User: The target is an aspartyl protease: MGTFYIEIGLGDEQGSNWRTLDALVDTGASTTSLPASVLQELGVRPLSTERFRFAQGEVRELPVGYTWIRFAGKEVITQVIFNAEGTSPLLGALALEAAYMAVDPVGQRLIPVEGFLM

The starting nanobody is: QVQLVESGGGLVQAGDSLRLSCAASGRTSSLHVMAWFRQAPGKEREFVAAIRLMSGSTYYADSVRGRFTISKDNAKNTVNLRMNSLKSEDTAIYYCAATNLIWIDDYGRLENYNYWGQGTQVTVSS

The two are predicted to dock like this:
């Protein structure tokens, strides 16, 4: 399964101030993750602490909040993890699903998908 | 720490094309964006184009959109500016710039860029 970088916009909670950065698209991770300082500079508040299992098997408690993410022509509010400094920004599966986007692993790009109503 | 060296400038006629290159050396793994700026005589340095190094996303000043193309060559740590349909108002010293800031609010803000090349002259005659 391929991973690739895209540019994302990160907005404050009001959607008023935006910054752009590169993020790794990783459908193996549920929640979008950013260095805590990036979120703090925008004034995004941590609202809870959640447990996350890392690839090496470690489990850590990390603060989480909610803010605007822009990518592939879409804007969504999604959960974001306040991760350690020096970590690479990571765009997770929940953000993709909220934007009705999927990964084309052969083309290494995001493609639109339809939602289901049952 | 990071050195940027521009090349490819010269004298051309209006309507011609020209390709500028910027080679980065040193601690280049910390860089997130590379950009081109230009400065015409008597004017302030102005934004031309930028590229994010991991995603490849590009940004252009309105005055060059559709005519100029910024691209990167990961194997050579270089960024190129292909300039088509050159006009006399494109005459300037072109500067390569780079930043280690992970995020940017304005790609045209000079203060966002930590590293600058010495510049290469492009002159477009009528």
């Amino acid at each position: 399964m391929g991973t690739f970088y895209i540019e994302i916009g990160l907005g404050d909670e009001q959607g008023s101030n935006w910054r752009t950065l590169d993020a790794l698209v990783d459908t193996g991770a549920s929640t979008t993750s950013l260095p805590a300082s990036v979120l703090q500079e925008l004034g995004v508040r941590p609202l809870s602490t959640e447990r996350f299992r890392f690839a090496q098997g470690e489990v850590r408690e990390l603060p989480v909040g909610y803010t605007w993410i822009r990518f592939a022509g879409k804007e969504v509010i999604t959960q974001v993890i306040f991760n350690a400094e020096g970590t690479s920004p990571l765009l997770g599966a929940l953000a993709l699903e909220a934007a009705y986007m999927a990964v084309d692993p052969v083309g290494q790009r995001l493609i639109p998908v339809e939602g289901f109503l049952m | 720490q990071v050195q940027l060296v521009e090349s490819g400038g010269g004298l051309v006629q209006a309507g011609d094309s020209l390709r500028l290159s910027c080679a980065a050396s040193g601690r280049t793994s910390s860089l997130h964006v590379m950009a081109w700026f230009r400065q015409a005589p008597g004017k302030e340095r102005e934004f031309v184009a930028a590229i994010r190094l991991m995603s490849g996303s590009t940004y252009y000043a309105d005055s060059v959109r559709g005519r100029f193309t910024i691209s990167k060559d990961n194997a050579k740590n270089t960024v190129n500016l292909r300039m088509n349909s050159l006009k006399s108002e494109d005459t300037a010293i072109y500067y390569c710039a780079a930043t280690n800031l992970i995020w940017i609010d304005d790609y045209g803000r000079l203060e966002n860029y930590n590293y600058w090349g010495q510049g290469t002259q492009v002159t477009v005659s009528s």

All structures and binding changes here are computed predictions, not experimental observations.

Does R52L, numbered sequentially along the chain, compromise binding relative to the starting baseline?

Model: Yes, predicted binding is far worse. R52 in CDR2 lies against the target's E7, L21 and D22 and forms a salt bridge with D22. Leucine cannot pair with that carboxylate, a likely cause of the loss, though the mutant has no reliable pose to inspect.

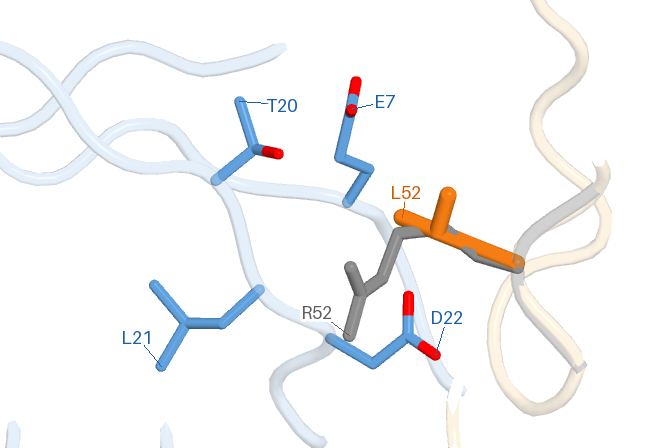
R52L overlaid on the baseline pose, with the old side chain gray, the new one orange and target E7, T20, L21 and D22 blue. Throughout, dashed lines are the polar contacts of just the one model drawn; the text counts only contacts that most of the models share.

User: Before I put I104N on the order sheet, does it hurt binding?

Model: No, it is predicted to help, and it joins the baseline. Either residue at this CDR3 position hydrogen-bonds to target T20 through its backbone, and the binder's W103 loses contact with target L42. These contacts don't explain the gain.

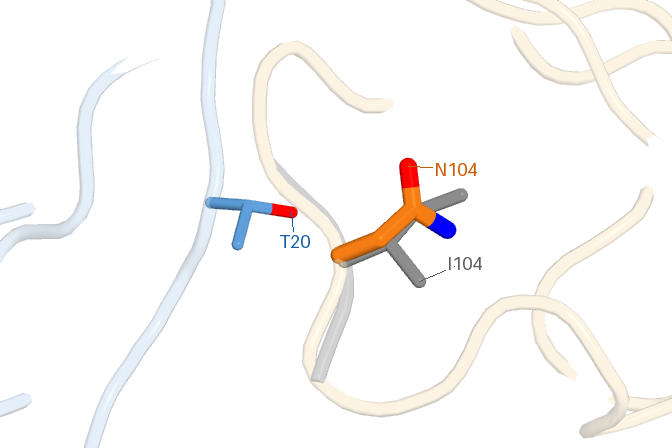
I104N beside target T20.

User: How does D105L alter the way the binder recognises the target?

Model: Modelled recognition worsens sharply. Both side chains rest against target R19, but leucine removes a negative charge beside that arginine, which may be the cost. The binder's S55 also loses contact with target Y5.

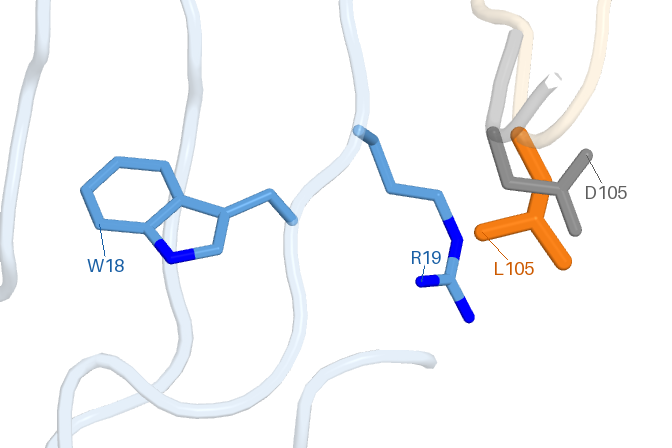
D105L beside target W18 and R19.

User: What happens to binding when the binder carries I102P?

Model: Binding is expected to deteriorate greatly. I102 in CDR3 touches target P89, while the mutant cannot be placed with confidence. Proline restricts the backbone and removes its amide hydrogen, so it may distort the loop.

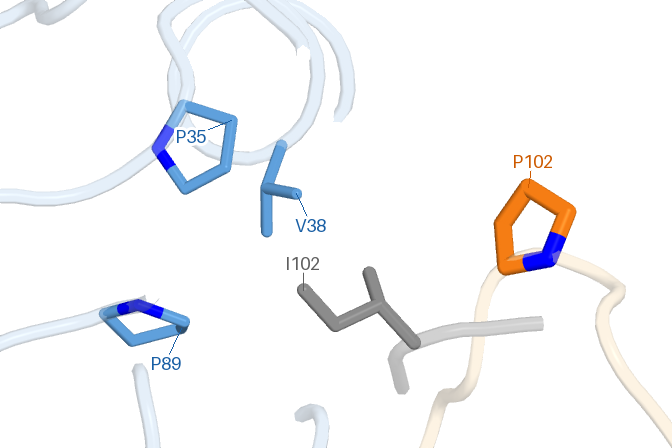
I102P overlaid on the baseline pose, with target P35, V38 and P89.

User: Describe the change in predicted affinity resulting from M54R+I102M.

Model: Predicted affinity rises, and both mutations enter the baseline. R54 in CDR2 keeps methionine's contacts with target Y5 and D22, including the backbone hydrogen bond to D22. M102 reaches target P35 as well as P89, plausibly because a flexible, nonpolar chain suits those rings. Next door, the binder's W103 gains contact with target P35 and S37, and meets E41 through a hydrogen bond instead of packing. Neither mutation can take the credit alone.

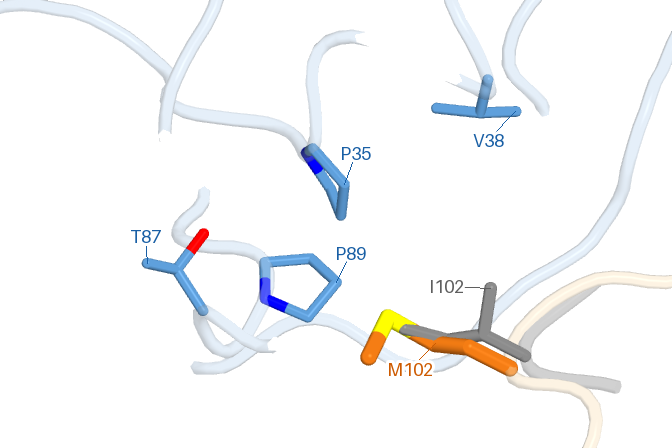
I102M among target P35, V38, T87 and P89.

User: Is Y59R+N104Y likely to make the binder stickier?

Model: No, it is predicted to be far less sticky. Position 59 in CDR2 trades a hydrogen bond to target E7 for a salt bridge, and the binder's S57 and Y107 gain hydrogen bonds to E7, while its S55 loses contact there. Y104 keeps the backbone pairing with target T20 but loses another hydrogen bond to it. Either mutation could be responsible, and a new salt bridge evidently guarantees nothing.

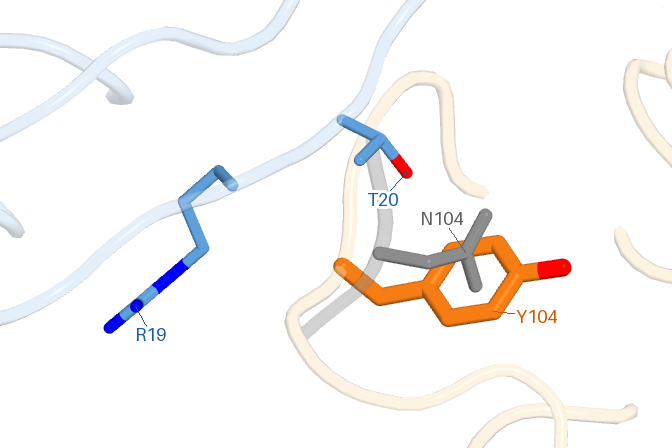
N104Y beside target R19 and T20.

User: Does W103Y+D105Q compromise binding relative to the baseline?

Model: Yes, computed binding weakens. W103 spans the target's R19, P35, S37 and V38 and hydrogen-bonds to E41. The smaller tyrosine still reaches R19, V38 and E41 but gives up P35 and S37. Q105 stays against target R19 and adds a hydrogen bond to it. Lost packing is a plausible cause, though this pair alone cannot show that.

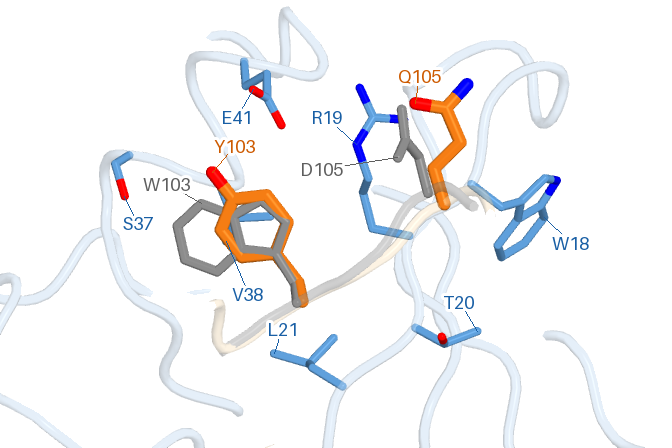
W103Y+D105Q with target residues including R19, S37, V38 and E41.

User: Before I order D105Q alone, does it hurt binding?

Model: No, it is essentially neutral in the prediction, so the baseline keeps D105. Glutamine lies against target R19 as aspartate does, which points to W103Y as the liability in the pair. Since glutamine is tolerated and leucine is not, position 105 seems to need polarity more than charge.

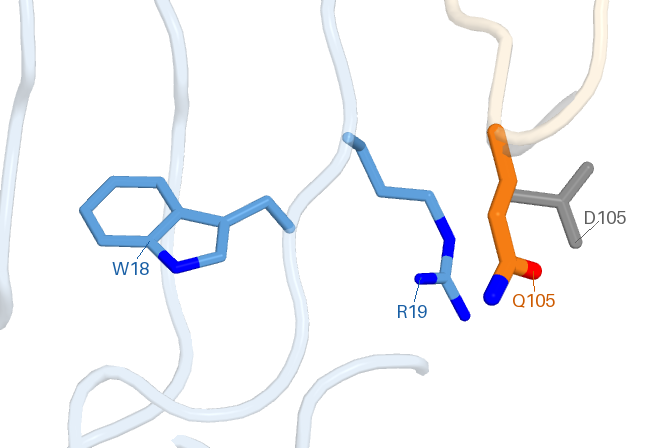
D105Q beside target W18 and R19.

User: How does M102Y alter recognition of the target?

Model: Predicted recognition becomes much worse. Tyrosine keeps the contact with target P35 and adds a hydrogen bond to S37, but loses P89. The binder's W103 also loses target P35 and S37, and touches E41 without hydrogen-bonding to it. The bulky ring may be displacing its neighbour.

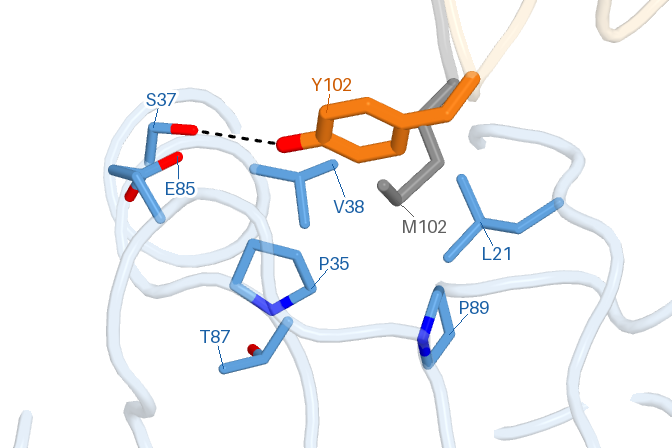
M102Y with target residues including P35, S37, V38 and P89.

User: What happens to binding with R54I+M102Y?

Model: Modelled binding deteriorates severely. In the baseline, R54 meets target Y5 and D22, and M102 meets target P35 and P89, but the mutant yields no trustworthy pose for comparison. M102Y is already very damaging alone, so the effect of R54I remains unknown.

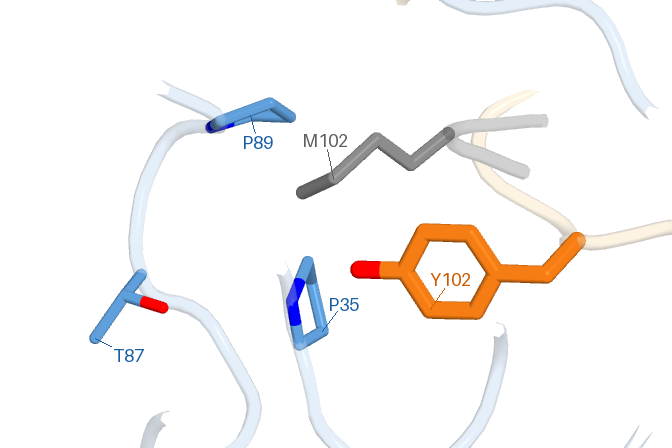
M102Y in the double mutant, overlaid on the baseline pose, with target P35, T87 and P89.

User: Describe the change in predicted affinity from R54K.

Model: Predicted affinity holds steady, and R54 stays. Lysine makes the same contacts with target Y5 and D22, including the backbone hydrogen bond. Methionine makes them too, suggesting that they depend on the backbone and a long, flexible side chain more than on a particular tip.

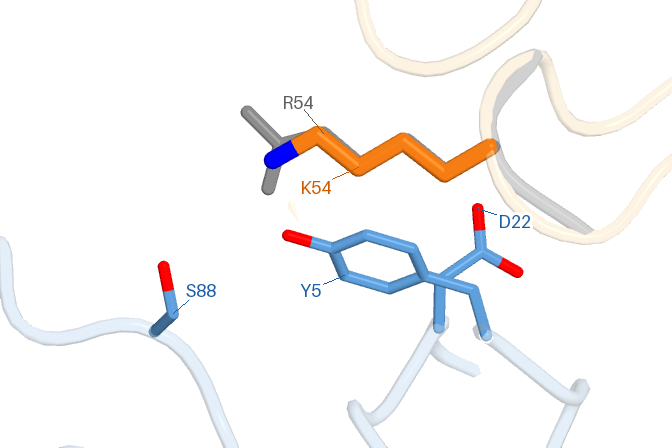
R54K beside target Y5, D22 and S88.

User: Is Y59N likely to make the binder stickier?

Model: Yes, it is predicted to be stickier, and it becomes the baseline. Tyrosine's hydrogen bond to target E7 disappears, and N59 has no lasting contact with the target. However, the binder's S57 and Y107 now hydrogen-bond to E7, its S55 loses contact there, and its N104 gains a hydrogen bond to target T20. A smaller residue may let these neighbours settle. The same E7 bonds appear in Y59R+N104Y, though, so they do not ensure a gain.

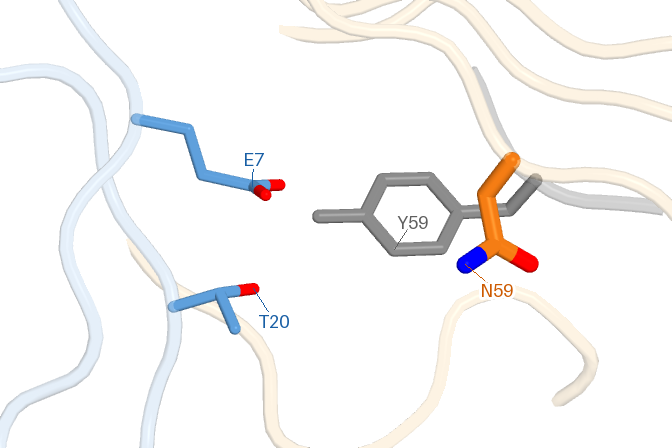
Y59N with target E7 and T20.

User: Does W103Y alone compromise binding relative to this baseline?

Model: Yes, predicted binding is weaker. Tyrosine retains the target's R19 and V38 but loses P35, S37 and the hydrogen bond to E41. The binder's N104 also loses its new bond to target T20. Tryptophan's larger ring system appears to cover this patch better.

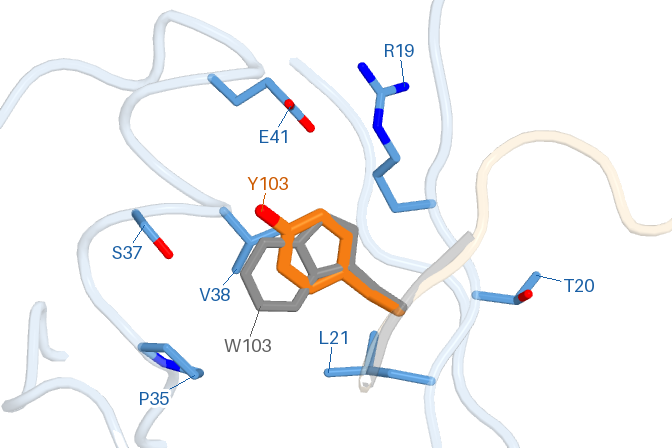
W103Y with target residues including R19, P35, S37, V38 and E41.

User: Before S55D goes on the order sheet, does it hurt binding?

Model: Yes, binding is expected to suffer badly. S55 in CDR2 nestles against target Y5 and I6 and hydrogen-bonds to D22 through both backbone and side chain. Aspartate holds none of these contacts, perhaps because D22 repels it. The pose shifts, and the binder's R52 loses its packing against target E7, L21 and D22. New salt bridges from binder R52 and R54 to target E7 and D22, respectively, do not compensate, nor does W103 reaching target L10.

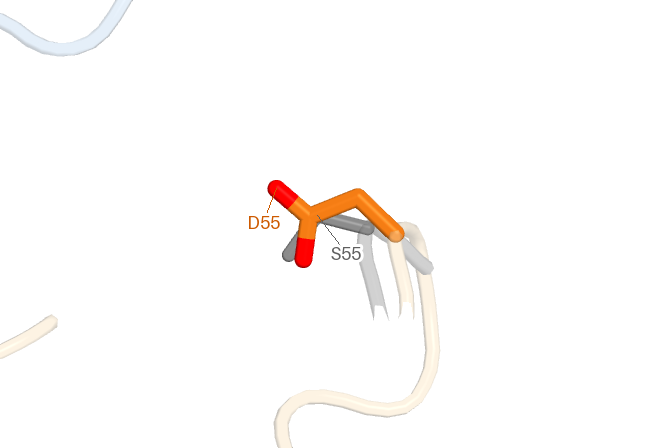
S55D, with the baseline binder overlaid on the mutant's pose.

User: How does S55T alter recognition?

Model: Computed recognition worsens greatly, and no dependable pose emerges. Threonine keeps the hydroxyl that serine offers target D22 but adds a methyl group. The space beside target Y5 and I6 may be too tight for anything larger than serine, which would also fit S55D.

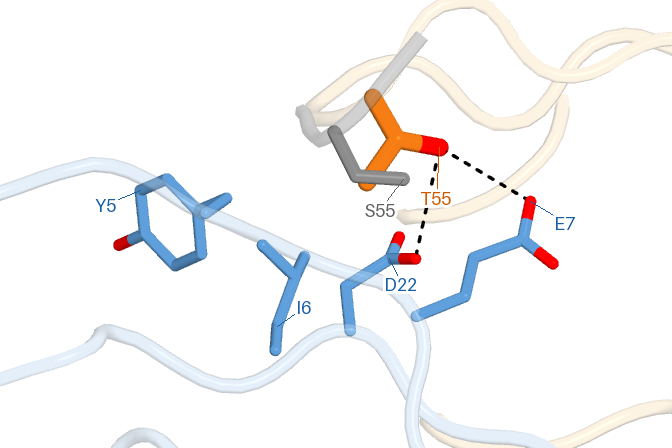
S55T with target Y5, I6, E7 and D22.

User: Which design comes out best overall?

Model: The nanobody carrying M54R+Y59N+I102M+N104 in place of I104, that is, M54R+Y59N+I102M+I104N, is predicted to bind far better than the start, with a confidently modelled interface.

Its sequence is: QVQLVESGGGLVQAGDSLRLSCAASGRTSSLHVMAWFRQAPGKEREFVAAIRLRSGSTNYADSVRGRFTISKDNAKNTVNLRMNSLKSEDTAIYYCAATNLMWNDDYGRLENYNYWGQGTQVTVSS

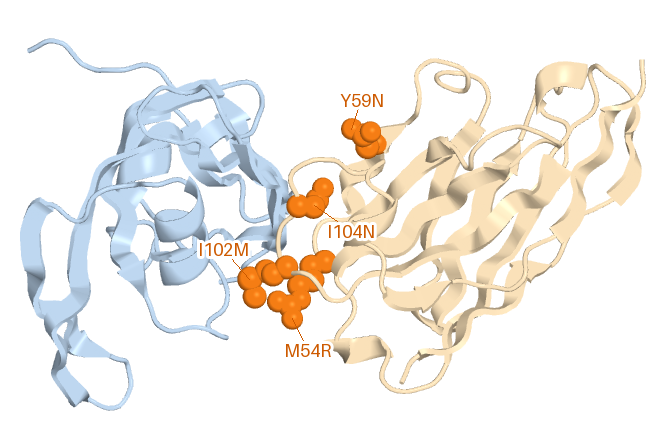
The final complex, with the target pale blue, the binder pale orange and the mutated side chains as orange spheres.

User: What does this target want from a binder?

Model: The predictions favor a CDR2 built around the target's acidic D22 and E7. On the binder, that means R52 for the salt bridge, a small serine at 55, and a long side chain such as arginine or lysine at 54. Asparagine is preferred to tyrosine at 59, with S57 and Y107 bonding to target E7.

In CDR3, they favor a flexible, nonpolar residue at 102 against target P89, and tryptophan at 103 reaching from target R19 and P35 to the helix bearing S37, V38 and E41. Asparagine suits 104, where the backbone pairs with target T20, and a polar residue suits 105 beside target R19.

They disfavor leucine at binder positions 52 and 105, aspartate or threonine at 55, proline or tyrosine at 102, tyrosine at 103, and the combination Y59R+N104Y.